# Nanobody variants against a Novosphingobium PepSY domain-containing protein

Target, a PepSY domain-containing protein from Novosphingobium: MVLALSVGGTAALPARAEAQNGEQGQVRKERRAGNILSSRQIEKIVLPRMSGMQYIGPEYDPAAMAYRLKFIENGKVYYVDVDARTGRIIGQSH

Starting nanobody, numbered sequentially along the chain: QVQLQESGGGLVQAGGSLRLSCAASGNISRISSIGWYRQAPGKEREFVAAIRRDGYTRYADSVKGRFTISRDNAKNTVYLQMNSLKPEDTAVYYCASLFGTYWGQGTQVTVSS

Predicted structure:
Amino acid sequence: MVLALSVGGTAALPARAEAQNGEQGQVRKERRAGNILSSRQIEKIVLPRMSGMQYIGPEYDPAAMAYRLKFIENGKVYYVDVDARTGRIIGQSH
Amino acid sequence: QVQLQESGGGLVQAGGSLRLSCAASGNISRISSIGWYRQAPGKEREFVAAIRRDGYTRYADSVKGRFTISRDNAKNTVYLQMNSLKPEDTAVYYCASLFGTYWGQGTQVTVSS
Repeated sequence: MVLALSVGGTAALPARAEAQNGEQGQVRKERRAGNILSSRQIEKIVLPRMSGMQYIGPEYDPAAMAYRLKFIENGKVYYVDVDARTGRIIGQSH
Repeated sequence: QVQLQESGGGLVQAGGSLRLSCAASGNISRISSIGWYRQAPGKEREFVAAIRRDGYTRYADSVKGRFTISRDNAKNTVYLQMNSLKPEDTAVYYCASLFGTYWGQGTQVTVSS
């Protein structure tokens, strides 16, 4: 008889996935084409240089092919802009 | 703080050319990228072109081959050379820094048929 295992994969498609597909979908398309590194790869390169701050996540700007990694320290917002193709820092808020 | 100011807009006949300028002032060392965006009446703002500090450029498909973005680091100015203009290029053109952190006030480009 049909195993429930084949159906279990479809349970991973909640309505929330639609809201996440815009920016994340563009990142995955660019990464699959070999154009950019993943946010996880960018974080591995950059986060060790930013110890002592609370990391709150990345954003991707497809126009500039750049990630913005966002942090909080002492109630102030700080960000570092990173080349999505190479992981090199190209700007920062302070 | 960074200020961005567009200039160079105007009225031009179809097939003509214009060059827009985006002059940056203030703490410009924080500008990683400047992009051009445009908004026609009743339409959403759309990406046109961008140039990064390291020289990397991108263009929207609708303007590739007609528009060229460049920068002059000595003047802290980014240019958008617009050739072979069409009536559908009519819009207010804005320059903006990465993630829209800073925006200019806009410059009108009107292309008559």

All structures, and every verdict on stronger, weaker or unchanged binding, were computed rather than measured.

## CDR2 and CDR1 near target D83 and I90

The first trial changed R to V at position 52, in the binder's CDR2. The arginine had formed a salt bridge with target D83 and hydrogen-bonded to the A64 and M65 backbone, but sat near the target's like-charged R85. Predicted call: about the same binding, so the starting design remained the current lead. In a shifted pose, V52 rested against target I90 and binder Y56 hydrogen-bonded to target D83, perhaps offsetting the losses.

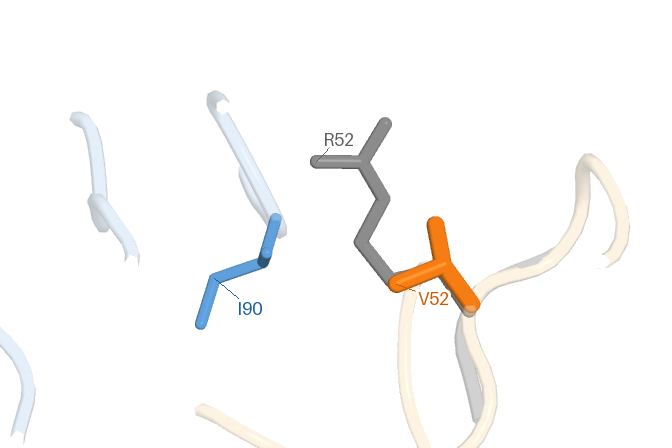
R to V at position 52 beside target I90, with the old side chain gray, the new one orange and target residues blue. Dashes in these pictures mark polar contacts in a single prediction; the description keeps to bonds found in a majority of the models.

Next came S to Y at position 32, in CDR1, where serine had hydrogen-bonded to target D81 and touched I90. After this mutation, the binder showed a large predicted gain in affinity and became the current lead. Y32 kept the I90 contact, while binder F99 gained packing against target A66 and D81. The ring probably filled the interface better.

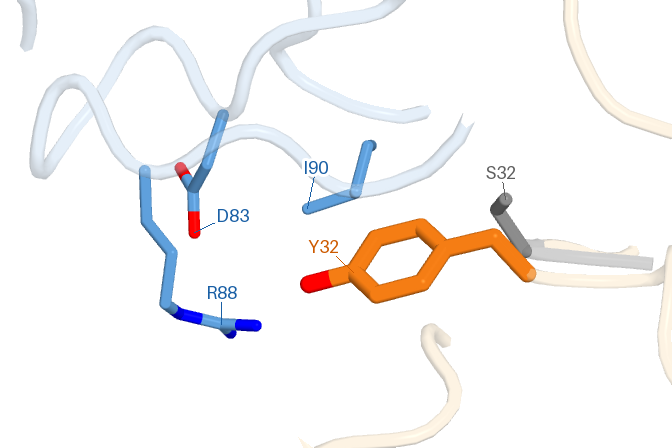
S to Y at position 32, with target D83, R88 and I90.

## CDR3 and CDR2 near target R68, A63 and A64

Take T to Y at position 101, a CDR3 residue that had only grazed target R68. It was predicted to hurt binding and was dropped. Tyrosine made no better contact, so its bulk apparently bought nothing, though the contacts did not explain the loss.

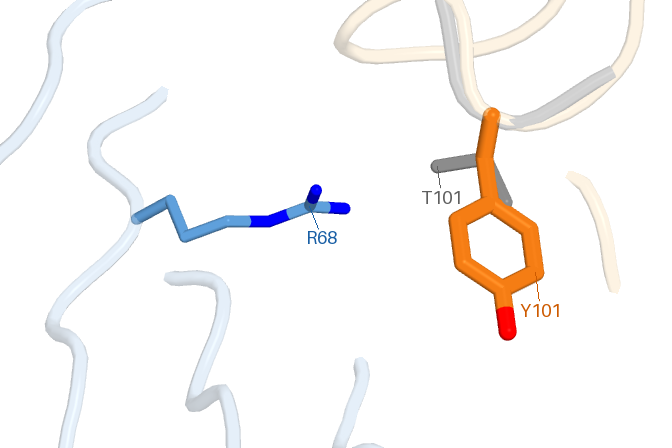
T to Y at position 101, with target R68.

A CDR2 trial paired A to V at position 50 with D to G at position 54. A50 had touched target A63, and D54 had sat near the similarly charged target D83. Predicted call: reduced binding. V50 still met A63, G54 made no lasting contact, and binder R58 lost its packing on target M65. Either crowding or a floppier loop could have been responsible.

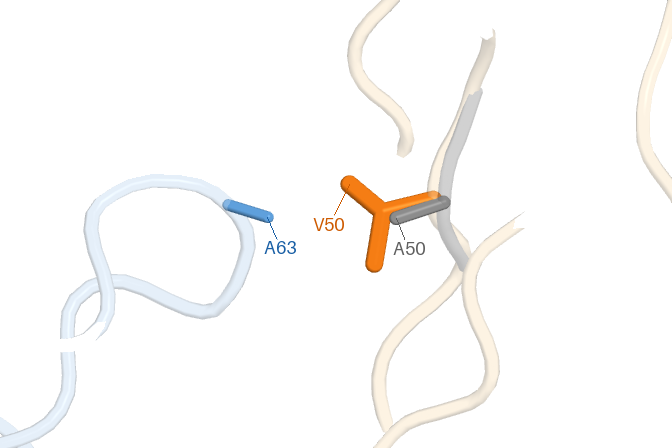
A to V at position 50, with target A63.

R to L at position 52 replaced an arginine that had contacted target A64 and paired with D83, close to R85. The binder was expected to gain affinity, and this became the current lead. The pose shifted, with both L52 and Y32 lying against target A64. Since valine had been tolerated too, the salt bridge seemed dispensable, perhaps because repulsion from R85 offset it. Valine was tried before Y32 was present, so the two replacements were not directly comparable.

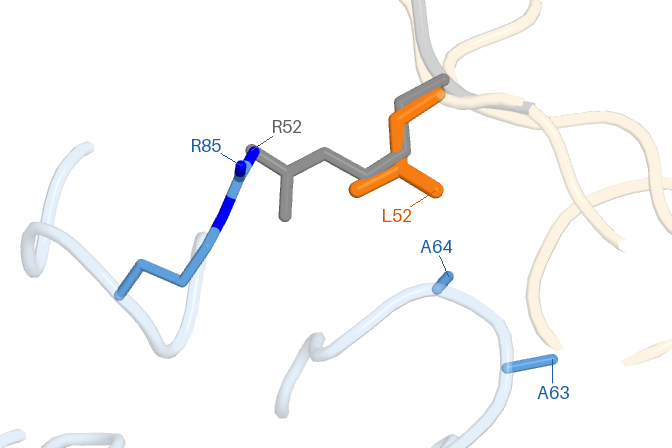
R to L at position 52, with target A63, A64 and R85.

## Around the target's D61 to M65 stretch

Consider S to N at position 33 together with Y to R at position 56, which had touched target A64 and M65, respectively. The pair was predicted to hurt binding badly. No reliable pose emerged, so there were no new contacts to interpret. Losing the ring against methionine was one possible cause, but neither mutation was tested alone.

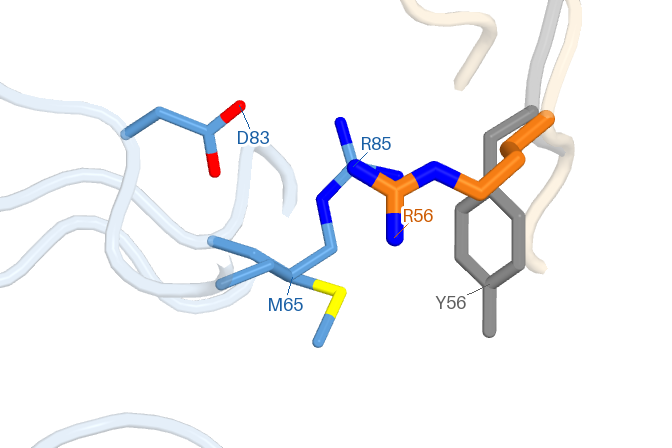
Y to R at position 56, overlaid on the earlier pose with target M65, D83 and R85.

L to A at position 98 shortened a CDR3 side chain that had leaned on target D61 and D81. Predicted call: essentially unchanged binding, and the current lead stayed. Alanine only brushed target D61 and A64, suggesting that a greasy leucine between acidic residues had contributed little.

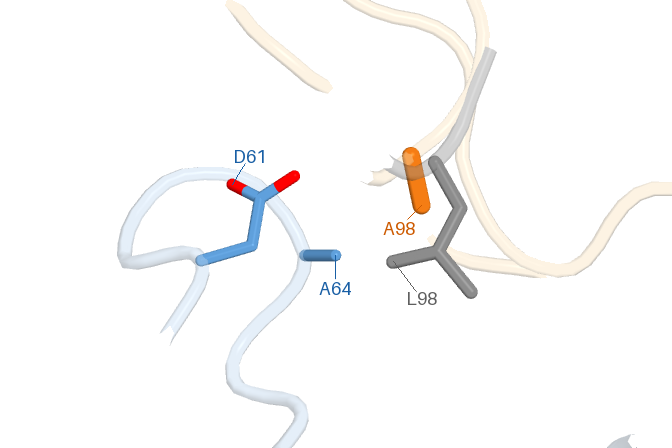
L to A at position 98, with target D61 and A64.

Another trial combined Y to V at position 32 with A to M at position 50. In the current lead, Y32 had packed against target A64 and I90 and hydrogen-bonded to D83 and R85, while A50 had touched target A63. After both mutations, modelled affinity fell sharply. In a shifted pose, V32 met target I90 and G91, M50 met A64, and binder D54 lost a salt bridge to target R85. Losing the tyrosine's polar contacts plausibly contributed.

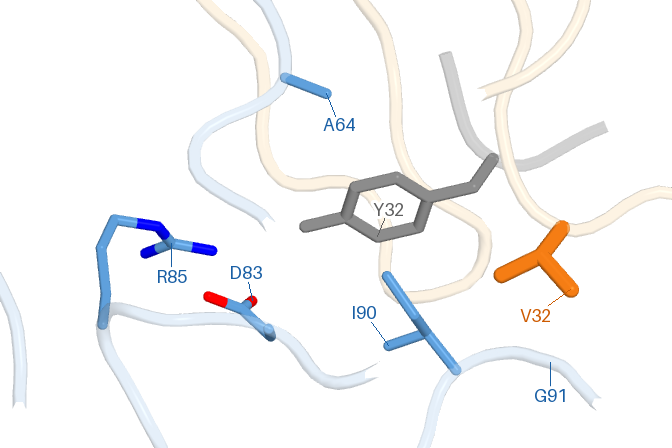
Y to V at position 32, with target A64, D83, R85, I90 and G91.

Then there was R to W at position 58, in CDR2, where arginine had hydrogen-bonded to the target's P62 backbone and lain against M65. It was predicted to do serious harm to binding. The complex could not be placed with confidence, but a rigid indole may have been unable to mimic arginine's long, flexible reach to the backbone.

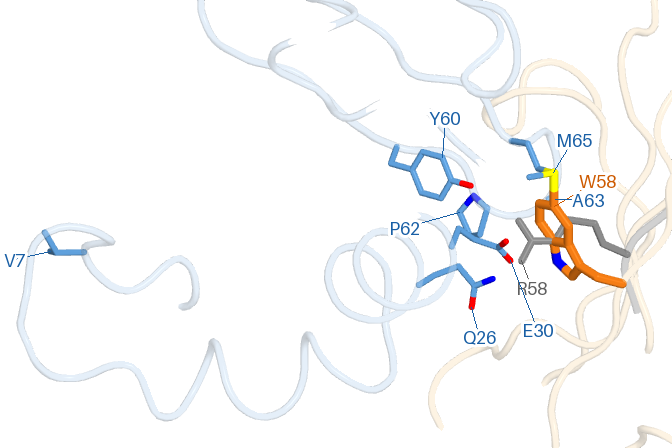
R to W at position 58, with target residues including E30, P62 and M65.

## CDR1 facing target A64 and I90

Y to K at position 32 came with T to W at position 101. The tyrosine had engaged target A64, D83, R85 and I90, whereas the threonine had hardly reached R68. Predicted call: much weaker binding. With no trustworthy pose and two simultaneous mutations, the blame could not be divided.

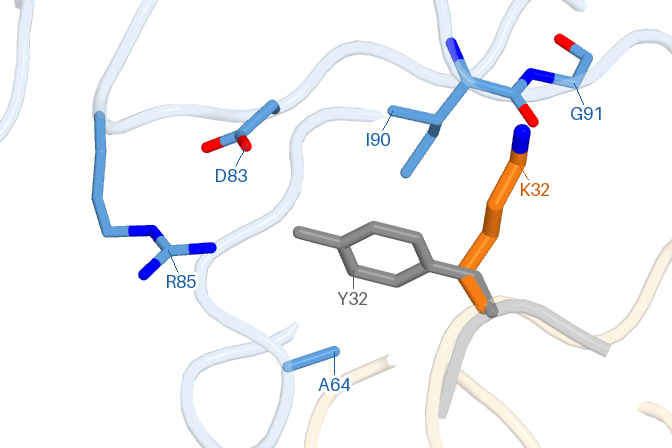
Y to K at position 32, overlaid on the earlier pose with target A64, D83, R85, I90 and G91.

The following trial joined I to T at position 31 with Y to R at position 32. I31 had made no stable target contact, while Y32 had supplied the same packing and hydrogen bonds. Afterwards, the binder showed a large computed loss of affinity. The pose moved and neither new residue held on to the target, suggesting that a positive charge was no substitute for the ring, even near target D83.

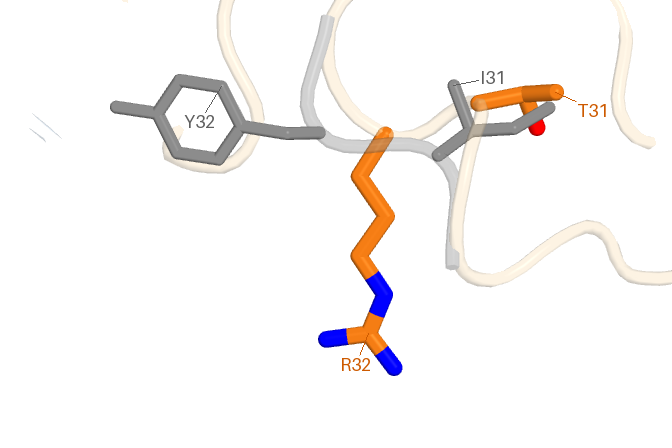
I to T at position 31 and Y to R at position 32, with no target residue close enough to draw.

Now for Y to V at position 32 alone, removing the ring from between target A64 and I90. It was predicted to hurt binding severely. Valine kept only the I90 contact. This isolated position 32 and suggested that a small hydrophobe lacked the reach and hydrogen bonding the site rewarded.

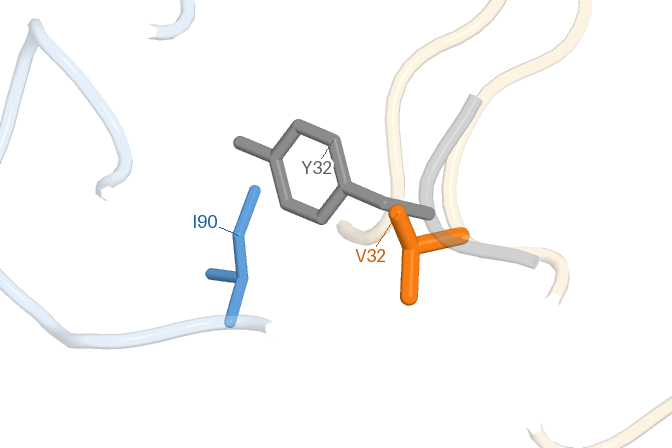
Y to V at position 32, with target I90.

## CDR3 and neighboring loops along the target's strands

S to L at position 33 was tried with T to D at position 101. Serine had rested on target A64, and threonine had skimmed R68. Predicted call: no real change in binding, so the pair was not kept. L33 covered target A63 and A64, and D101 formed a salt bridge with R68. These contacts looked useful and did not explain the tie.

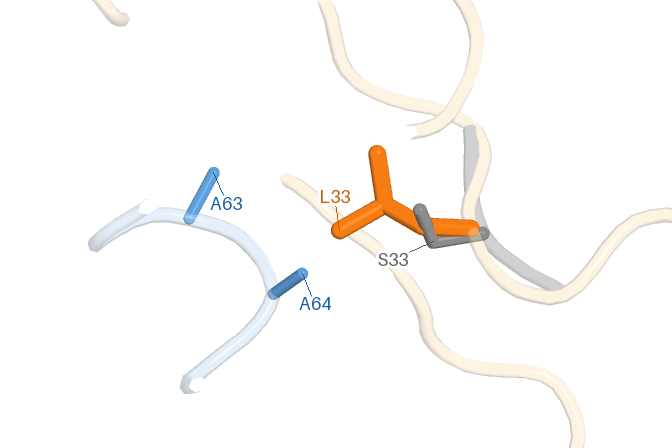
S to L at position 33, with target A63 and A64.

L to A at position 98 was then combined with T to D at position 101, replacing the leucine against target D61 and D81 and the threonine near R68. After these mutations, the binder showed a large predicted gain in affinity and became the current lead. D101 paired with target R68, despite lying near D81, and A98 made only light contact. The pose shifted: binder Y32 traded target A64 and D83 for packing on A66 and a hydrogen bond to D81, and binder R30 bonded to the target's Q92 backbone. Neither mutation had brought a gain in its earlier trial, so the smaller residue may have let the binder settle where the salt bridge paid off.

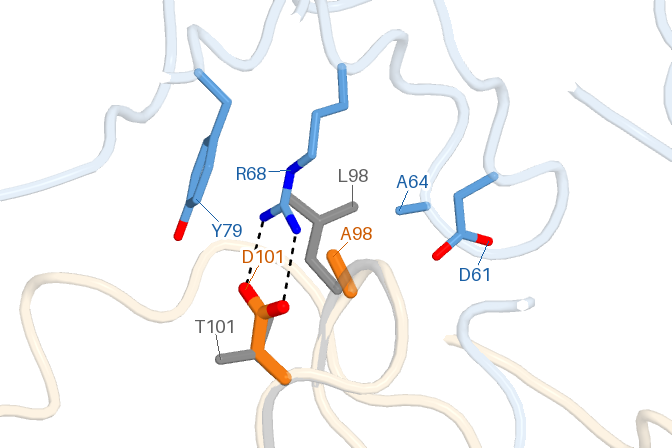
L to A at position 98 and T to D at position 101, with target D61, A64, R68 and Y79.

Turn to D to G at position 101, which removed the partner of target R68. It was predicted to weaken binding greatly. Glycine held no steady contact, and binder R30 and Y32 lost their links to target Q92 and A66. The salt bridge likely helped anchor the pose, although glycine's flexibility could also have mattered.

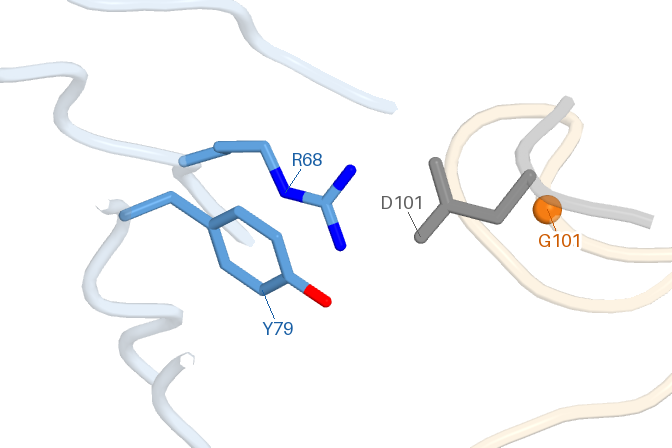
D to G at position 101, with target R68 and Y79.

F to E at position 99 replaced a CDR3 ring nestled among target E59, Y60, D61, A66, Y67, R68 and D81, with its backbone hydrogen-bonded to D61. Predicted call: greatly reduced binding. No dependable pose resulted. Glutamate presumably sacrificed broad packing while putting negative charge among acidic residues.

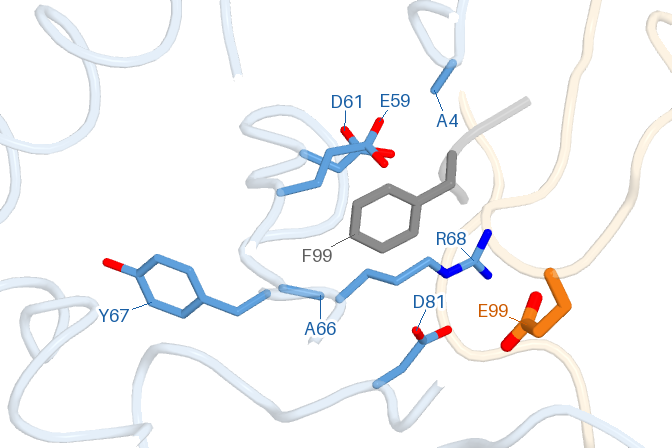
F to E at position 99, overlaid on the earlier pose with target residues including E59, D61, R68 and D81.

Y to F at position 56 was paired with A to S at position 98. Y56 had lain on target M65, and A98 had lightly touched D61 and A64. The resulting binder was expected to lose affinity relative to the current lead. Both new residues kept those contacts, but the pose shifted and binder Y32 left target A66 and D81 to hydrogen-bond with D83 and R85. That rearrangement may have been the cost, though neither mutation could be singled out.

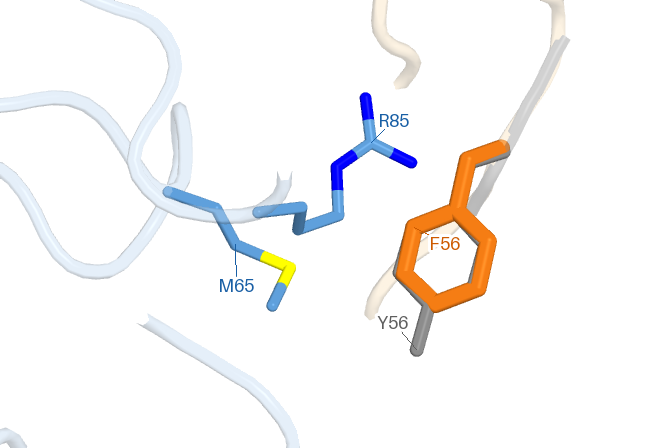
Y to F at position 56, with target M65 and R85.

## The whole interface

The best design overall carried Y32, L52, A98 and D101, and was predicted to bind far better than the start, with a confidently modelled interface.

Its sequence: QVQLQESGGGLVQAGGSLRLSCAASGNISRIYSIGWYRQAPGKEREFVAAILRDGYTRYADSVKGRFTISRDNAKNTVYLQMNSLKPEDTAVYYCASAFGDYWGQGTQVTVSS

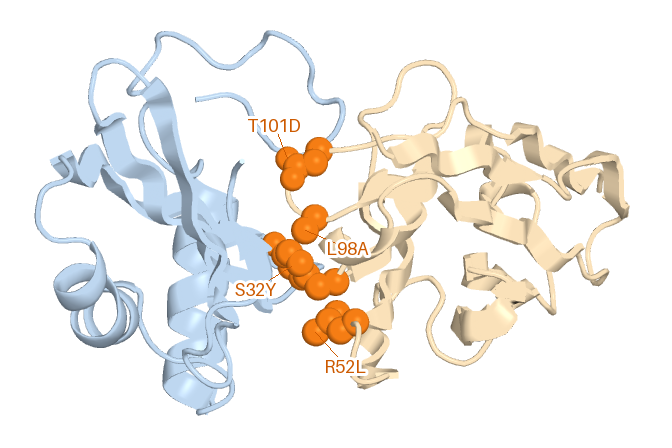
The final complex, with the target pale blue, the binder pale orange and side chains differing from the start as orange spheres.

The predictions favored aromatic anchors on the binder: F99 across the target's strands, and Y32 against target A66 and I90 with a hydrogen bond to D81. They also favored an acidic residue at 101 facing target R68, combined with a small alanine at 98. Around the target's P62 to M65 stretch, they preferred leucine at 52 and arginine at 58, with A50, Y56 and the salt bridge from binder D54 to target R85 retained.

The predictions argued against valine at 32, tryptophan at 58, glutamate at 99, and glycine or tyrosine at 101. Positive residues at 32 or 56 also fared badly, though only ever alongside another mutation.